The target was ZapB, a bacterial cell division protein. Its site was a long, almost entirely helical surface, where leucines, valines and isoleucines lay among many arginines and glutamates. The starting design was a 67-residue minibinder with two helices running along that surface.

The target sequence was: MSVPPEWDRLELAVRRLLDEYAACRRRAEAAERRVAELEKALREVAAGVVDPFELRQRVAELEAENAALRERIEQARAGVSRIAARLRFMEDDRR

The starting binder was: METILEIRKEQLESYNEVLDLAEEVIEIGLDLAEKYGSSEKIIEALEIAIDIAEDVGEMAEKIAENE

In silico complex, binder last:
């Protein structure tokens, strides 16, 4: 008896998730190292640097974009948490 | 500062992409459970997606703490 095609969909989705998560972790680690280097360099220079209005405006735009991205992440996390509670109910009901 | 924020933007975008994939796994798994009943394979897949989503959310939280 063959398995339904949807089982293949689940397996492929899990594989894709695991691959992308691993790549994401590696990129995050590299990003943290890069940020640490940049922060150190900025502390050594920034005491005497005049920040142009145009640069400050770009910083504000990026800060707003990052805040919006974090809000999207929190919404997704909240949704997953509701599903996790449902999963525990399903698991208990089967046993 | 601008370059750091651009790096953070790319990190957060990557985190959102992983969360989208985790939600896809969950949607497929719940659909299968509805159609064929729960199984250890489905529960394992959902637990993987939930664990990854929680880890990615934690990584995003650490970015906010460092700002």
């Amino acid at each position: 008896m063959s398995v339904p095609p949807e089982w293949d969909r689940l397996e492929l989705a899990v594989r894709r998730l695991l691959d992308e998560y691993a790549a994401c972790r590696r990129r995050a680690e590299a990003a943290e190292r890069r940020v640490a280097e940049l922060e150190k360099a900025l502390r050594e220079v920034a005491a005497g640097v005049v920040d142009p209005f145009e640069l400050r405006q770009r910083v504000a735009e990026l800060e707003a974009e990052n805040a919006a991205l974090r809000e999207r992440i929190e919404q997704a996390r909240a949704g997953v948490s509701r599903i996790a509670a449902r999963l525990r109910f399903m698991e208990d009901d089967r046993r | 500062m601008e370059t750091i924020l651009e790096i953070r933007k790319e990190q957060l975008e990557s985190y959102n992409e992983v969360l989208d994939l985790a939600e896809e796994v969950i949607e497929i798994g719940l659909d299968l459970a509805e159609k064929y009943g729960s199984s250890e394979k489905i529960i394992e897949a959902l637990e993987i997606a939930i664990d990854i989503a929680e880890d990615v959310g934690e990584m995003a939280e650490k970015i906010a703490e460092n700002e």

Every structure and outcome here was computed, with binding judged from predicted complexes and never measured.

The first mutant was Gly57→Phe, in the binder's second helix, where the glycine had offered only a backbone hydrogen bond to the target's Arg77. With this edit included, the binder was predicted to outbind the starting design. The new ring lay against the target's Ile73, Ala76, Arg77 and Val80, probably covering a largely nonpolar patch that glycine had left open. Phe57 was carried forward, and this became the best design so far.

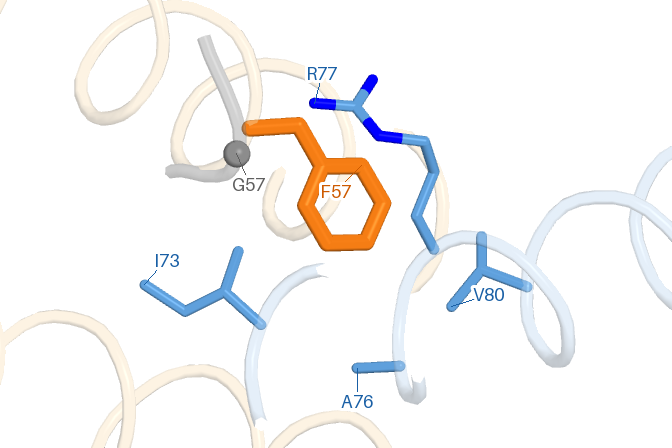
Gly57→Phe beside the target's Ile73, Ala76, Arg77 and Val80, with the old residue in gray, the new one in orange and target residues in blue. Here and below, any dashes link polar atoms that lie close in one sampled model; a bond that most other predictions lack is treated as absent in the text.

Next came Val18→Asp + Ile42→Leu. In the first helix, Val18 had touched the target's Glu20, Tyr21 and Cys24, while in the second, Ile42 had met the target's Trp7. The modelled hold was neither tighter nor looser, and neither edit was kept. Leu42 still reached the tryptophan. Asp18 lost the tyrosine and put a negative charge near the glutamate, so the contacts did not explain why there was no apparent cost.

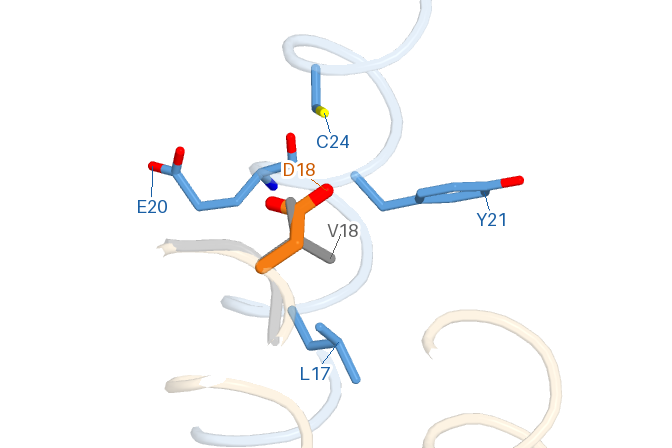
Val18→Asp with the target's Leu17, Glu20, Tyr21 and Cys24.

Leu5→Lys + Leu12→Met changed the early part of the first helix. Leu5 had rested on the target's Val59, Leu62 and Glu63, its backbone hydrogen-bonded to Asn66, and Leu12 had met the target's Asn66, Leu69 and Arg70. The calculation suggested poorer binding, and the pair was dropped. Lys5 traded its old contacts for a salt bridge to the target's Glu61, and Met12 retained only Leu69. Neighboring salt bridges to the target's Arg58 and Glu65 also vanished. This end of the binder had apparently become less well seated, though either edit could have been responsible.

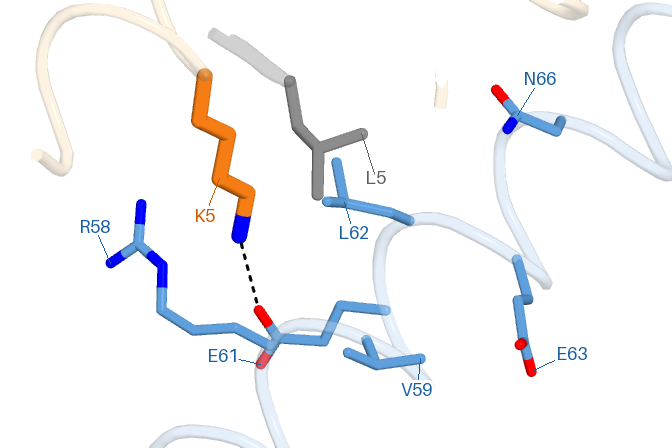
Leu5→Lys with the target's Arg58, Val59, Glu61, Leu62, Glu63 and Asn66.

Ala64→Val altered a residue late in the second helix that had made no consistent contact with the target. The model left the interface about as strong as before. Valine only grazed the target's Arg70, probably too lightly to matter, and the alanine stayed.

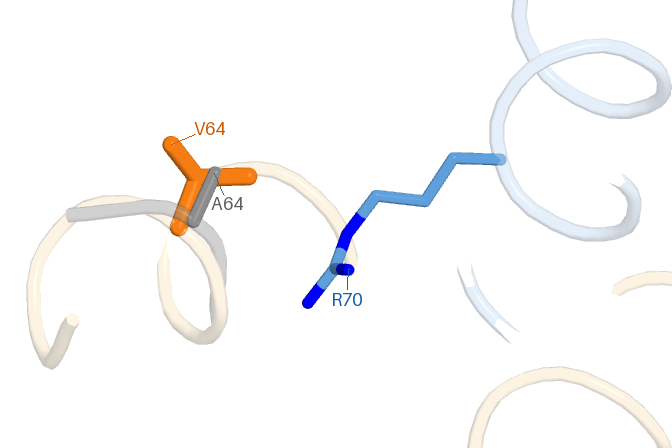
Ala64→Val near the target's Arg70.

The binder was then altered by Leu21→Phe, where the first-helix leucine had lain against the target's Arg16, Leu17 and Glu20. Its predicted grip stayed much as it was. The ring met the same residues, suggesting that leucine already covered the useful surface, and the edit was set aside.

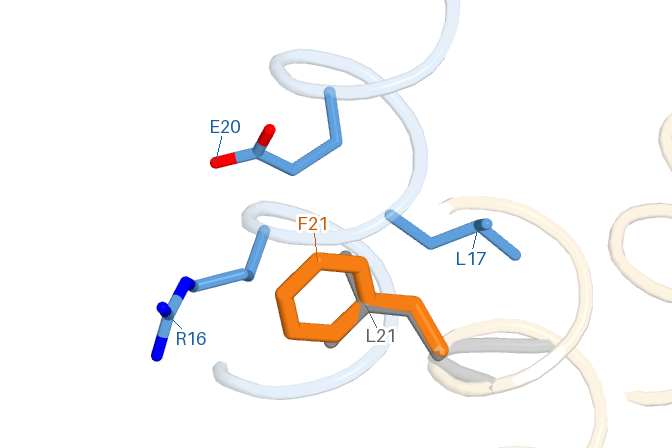
Leu21→Phe with the target's Arg16, Leu17 and Glu20.

Leu5→Pro + Phe57→Tyr changed both the leucine beside the target's Val59, Leu62 and Glu63 and the ring on the patch from Ile73 to Val80. This mutant was expected to track the best design so far closely, and it was not adopted. Pro5 kept the target's Leu62 and the backbone bond to Asn66, while Tyr57 kept Ile73 and Arg77. Those remaining contacts may have been enough at each site.

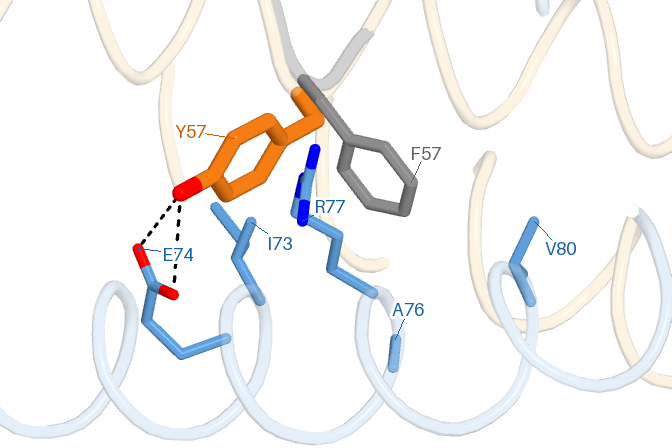
Phe57→Tyr with the target's Ile73, Glu74, Ala76, Arg77 and Val80.

The next change was Arg8→Leu + Tyr15→Phe, both in the first helix. Arg8 had formed a salt bridge with the target's Glu32 and leaned on Val35, and Tyr15 had spanned the target's Cys24, Ala28 and Ile73. The computed hold was far looser, and both edits were discarded. Leu8 found no lasting partner, Phe15 touched only Cys24, and the binder's Leu5 lost its backbone bond to the target's Asn66. Removing the salt bridge was a plausible cause, but the loss of the tyrosine's hydroxyl could not be separated from it.

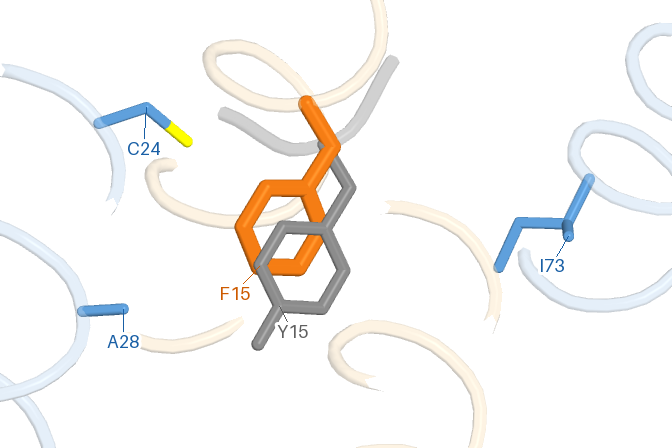
Tyr15→Phe with the target's Cys24, Ala28 and Ile73.

In Asp20→Asn + Glu40→Ala, the first-helix aspartate had been paired with the target's Arg72, while the second-helix glutamate had no regular partner. The prediction suggested essentially unchanged binding. Neither new residue engaged the target, so that salt bridge appeared dispensable. The original residues were retained.

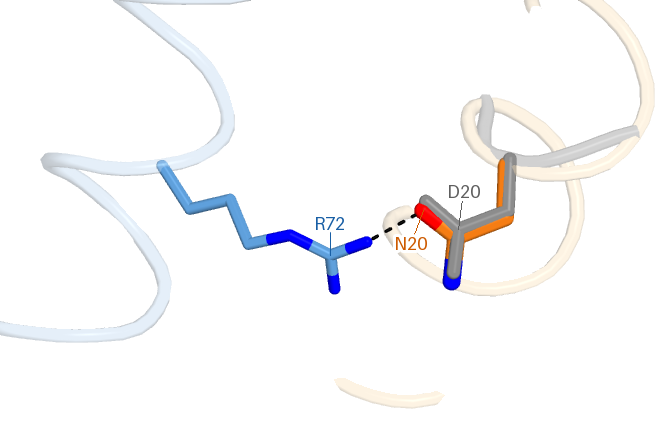
Asp20→Asn near the target's Arg72.

Ile28→Trp replaced a first-helix residue that had touched the target's Arg9 and Leu10. According to the model, the strength of the interface barely moved. Tryptophan kept those contacts, reached the target's Glu6 and hydrogen-bonded to its backbone. There was evidently room for bulk here but little reward for it, and the edit was not kept.

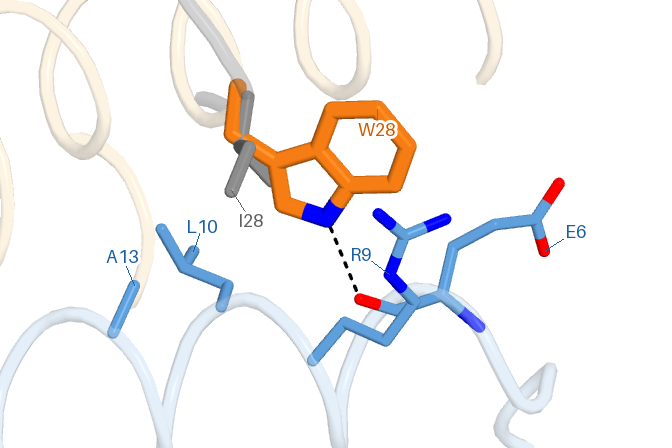
Ile28→Trp with the target's Glu6, Arg9, Leu10 and Ala13.

Then came Ile50→Leu + Glu67→Tyr. In the second helix, Ile50 had nestled among the target's Val80, Ile83, Ala84 and Leu87, and the binder's terminal Glu67 had paired with the target's Arg70. The predicted grip loosened, and the pair was rejected. Leu50 reached only Val80, Tyr67 hydrogen-bonded to the target's Glu39, and the distant Leu5 of the binder again lost its bond to the target's Asn66. Such scattered changes suggested that the whole binder had shifted.

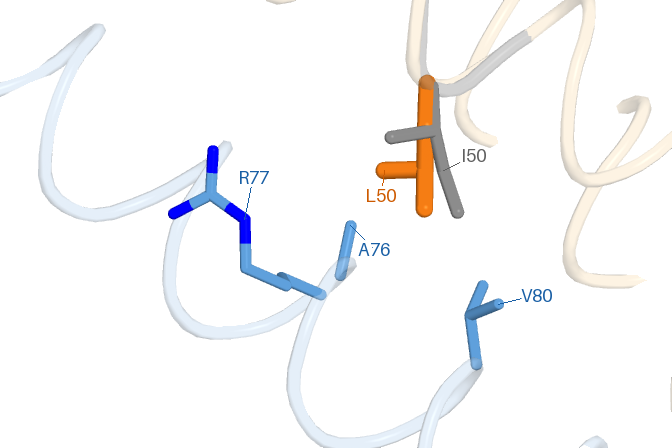
Ile50→Leu with the target's Ala76, Arg77 and Val80, the old binder laid onto the new pose.

Ile28→Glu + Glu47→Arg involved both helices. Ile28 had been lying against the target's Arg9 and Leu10, while Glu47 had touched the target's Leu87 and sat near the like charge of Glu91. With these edits, the binder was predicted to outbind the best design so far. Glu28 formed a salt bridge with Arg9, and Arg47 formed one with Glu91 while keeping Leu87. The binder's Ile43 and Leu46 also gained contacts near the target's C-terminus. Better charge matching was the likely reason, although neither edit was tested alone. Both were carried forward.

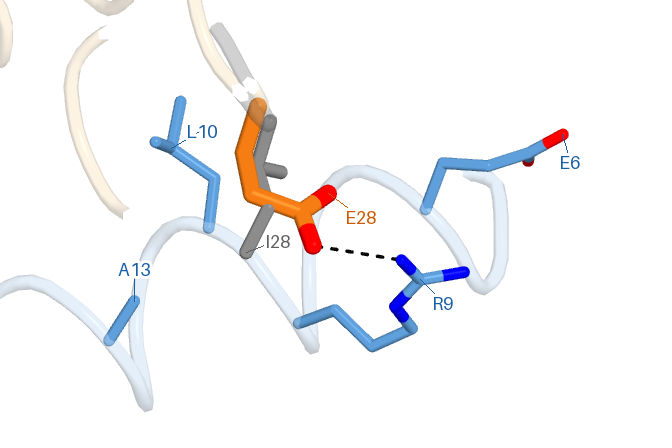
Ile28→Glu with the target's Glu6, Arg9, Leu10 and Ala13.

Leu5→Tyr + Tyr15→Trp enlarged the side chains facing the target's Val59, Leu62 and Glu63 and its Cys24, Ala28 and Ile73, respectively. The modelled hold was about the same, and the edits were left behind. Tyr5 preserved leucine's contacts and added a hydrogen bond to Glu63. Trp15 gained the target's Tyr21 and Arg25 but gave up Ile73, so gains and losses may have cancelled.

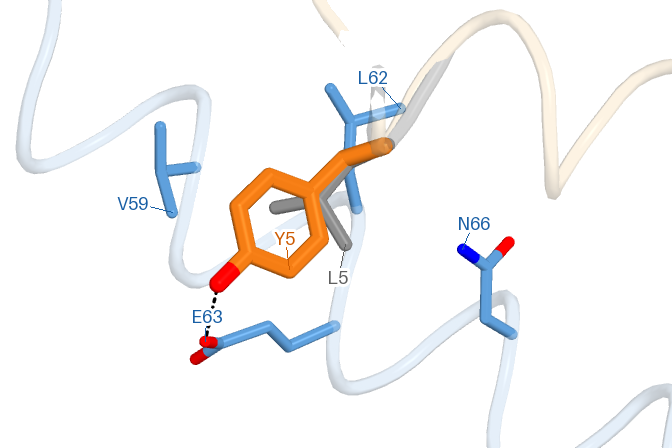
Leu5→Tyr with the target's Val59, Leu62, Glu63 and Asn66.

Ala22→Gly removed a methyl group in the first helix that had rested on the target's Leu17. The calculation pointed to unchanged binding. Glycine only brushed the leucine, implying that this small contact contributed little, and the alanine remained.

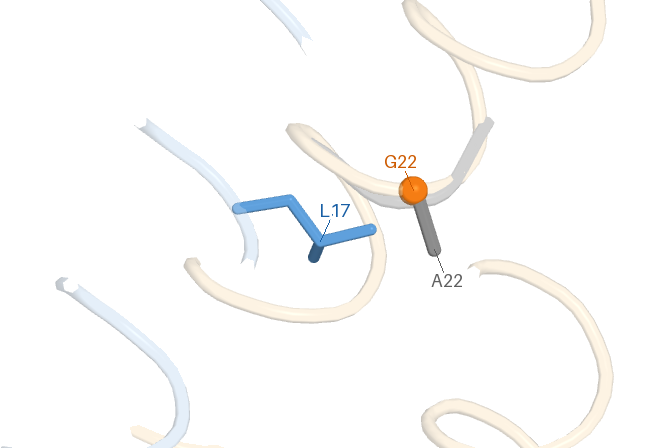
Ala22→Gly beside the target's Leu17.

Ile50→Leu then returned by itself, at the position facing the target's Val80, Ile83, Ala84 and Leu87. The model rated the interface about equal to that of the best design so far, which stayed in place. This time leucine kept the whole patch. That cast suspicion on Glu67→Tyr, or the combination, for the earlier loss, although the binder had changed in between.

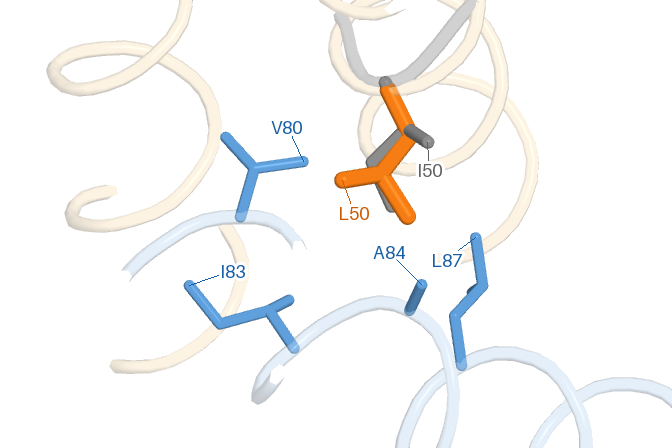
Ile50→Leu with the target's Val80, Ile83, Ala84 and Leu87.

Leu5→Glu + Ile50→Val altered the leucine beside the target's Val59, Leu62 and Glu63 and the isoleucine on the patch from Val80 to Leu87. The predicted grip tightened, and both edits were carried forward. Glu5 kept Val59, Leu62 and the backbone bond to Asn66, but sat near the like charge of Glu63. Val50 touched only Ala84 and Leu87. A salt bridge appeared between the binder's Glu2 and the target's Arg34, but it had also appeared in mutants that brought no gain. The contacts did not explain this improvement.

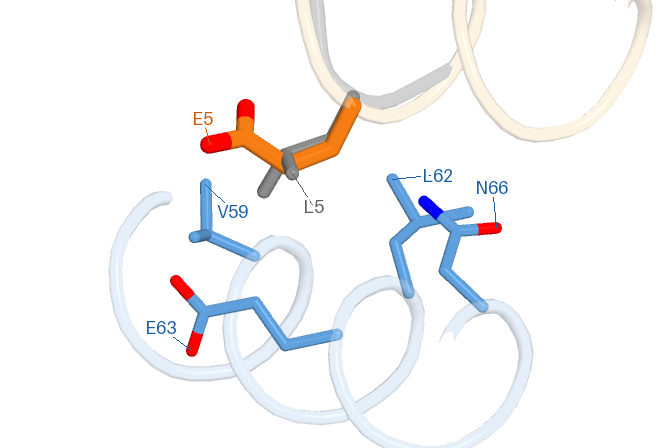
Leu5→Glu with the target's Val59, Leu62, Glu63 and Asn66.

In Ile26→His + Leu46→Met, the first-helix isoleucine had met the target's Ile83, and the second-helix leucine had met its Leu87 and Met90. This mutant was predicted to fall far below the best design so far, and it was dropped. Yet both new residues kept those partners, and His26 added a hydrogen bond to the target's Arg86. Elsewhere, the binder's Ile48 lost the target's Leu18, and its Val50 lost Ala84. A polar ring or a more flexible side chain may have unsettled the packing between the binder's helices, but the contacts alone hardly accounted for so large a fall.

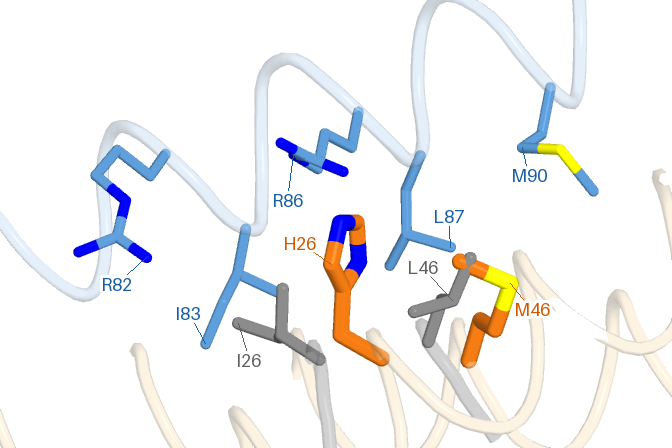
Ile26→His + Leu46→Met with the target's Arg82, Ile83, Arg86, Leu87 and Met90.

Tyr36→Phe changed a residue at the end of the first helix that had only skimmed the target's Pro4 and Glu6. The computed hold was neither tighter nor looser. Phenylalanine just grazed the target's Trp7, as might be expected at the edge of the site, and the edit was not kept.

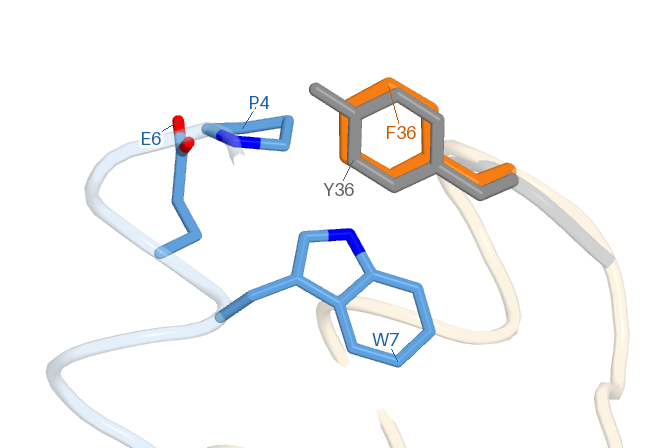
Tyr36→Phe with the target's Pro4, Glu6 and Trp7.

The best design overall therefore carried Leu5→Glu + Ile28→Glu + Glu47→Arg + Ile50→Val + Gly57→Phe. It was predicted to bind far better than the starting design, with a confidently modelled interface.

Its sequence was: METIEEIRKEQLESYNEVLDLAEEVIEEGLDLAEKYGSSEKIIEALRIAVDIAEDVFEMAEKIAENE

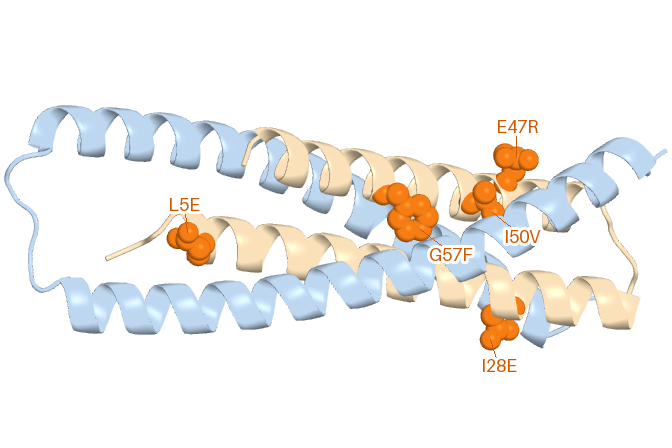
The final complex, with the target in pale blue, the binder in pale orange and the side chains that differ from the start as orange spheres.

For this target, the predictions favored a long nonpolar face bordered by matching charges. The clearest gain came from an aromatic ring at binder position 57, over the target's Ile73 to Val80. Glutamate at 28 and arginine at 47, facing the target's Arg9 and Glu91, were favored together, as were glutamate at 5 and valine at 50. Position 5 accepted varied side chains in mutants that preserved its contact with the target's Leu62 and its backbone bond to Asn66, while position 50 suited branched nonpolar residues.

The predictions also favored keeping the binder's Arg8 against the target's Glu32, Tyr15 against Cys24 and Ala28, Ile26 against Ile83, and Leu46 against Leu87 and Met90. The edits most to be avoided were Arg8→Leu + Tyr15→Phe and Ile26→His + Leu46→Met, followed by those that disturbed the binder's Leu12 or Glu67, though all of that evidence came from paired edits. Extra bulk at binder positions 21, 28 and 64 brought no predicted benefit.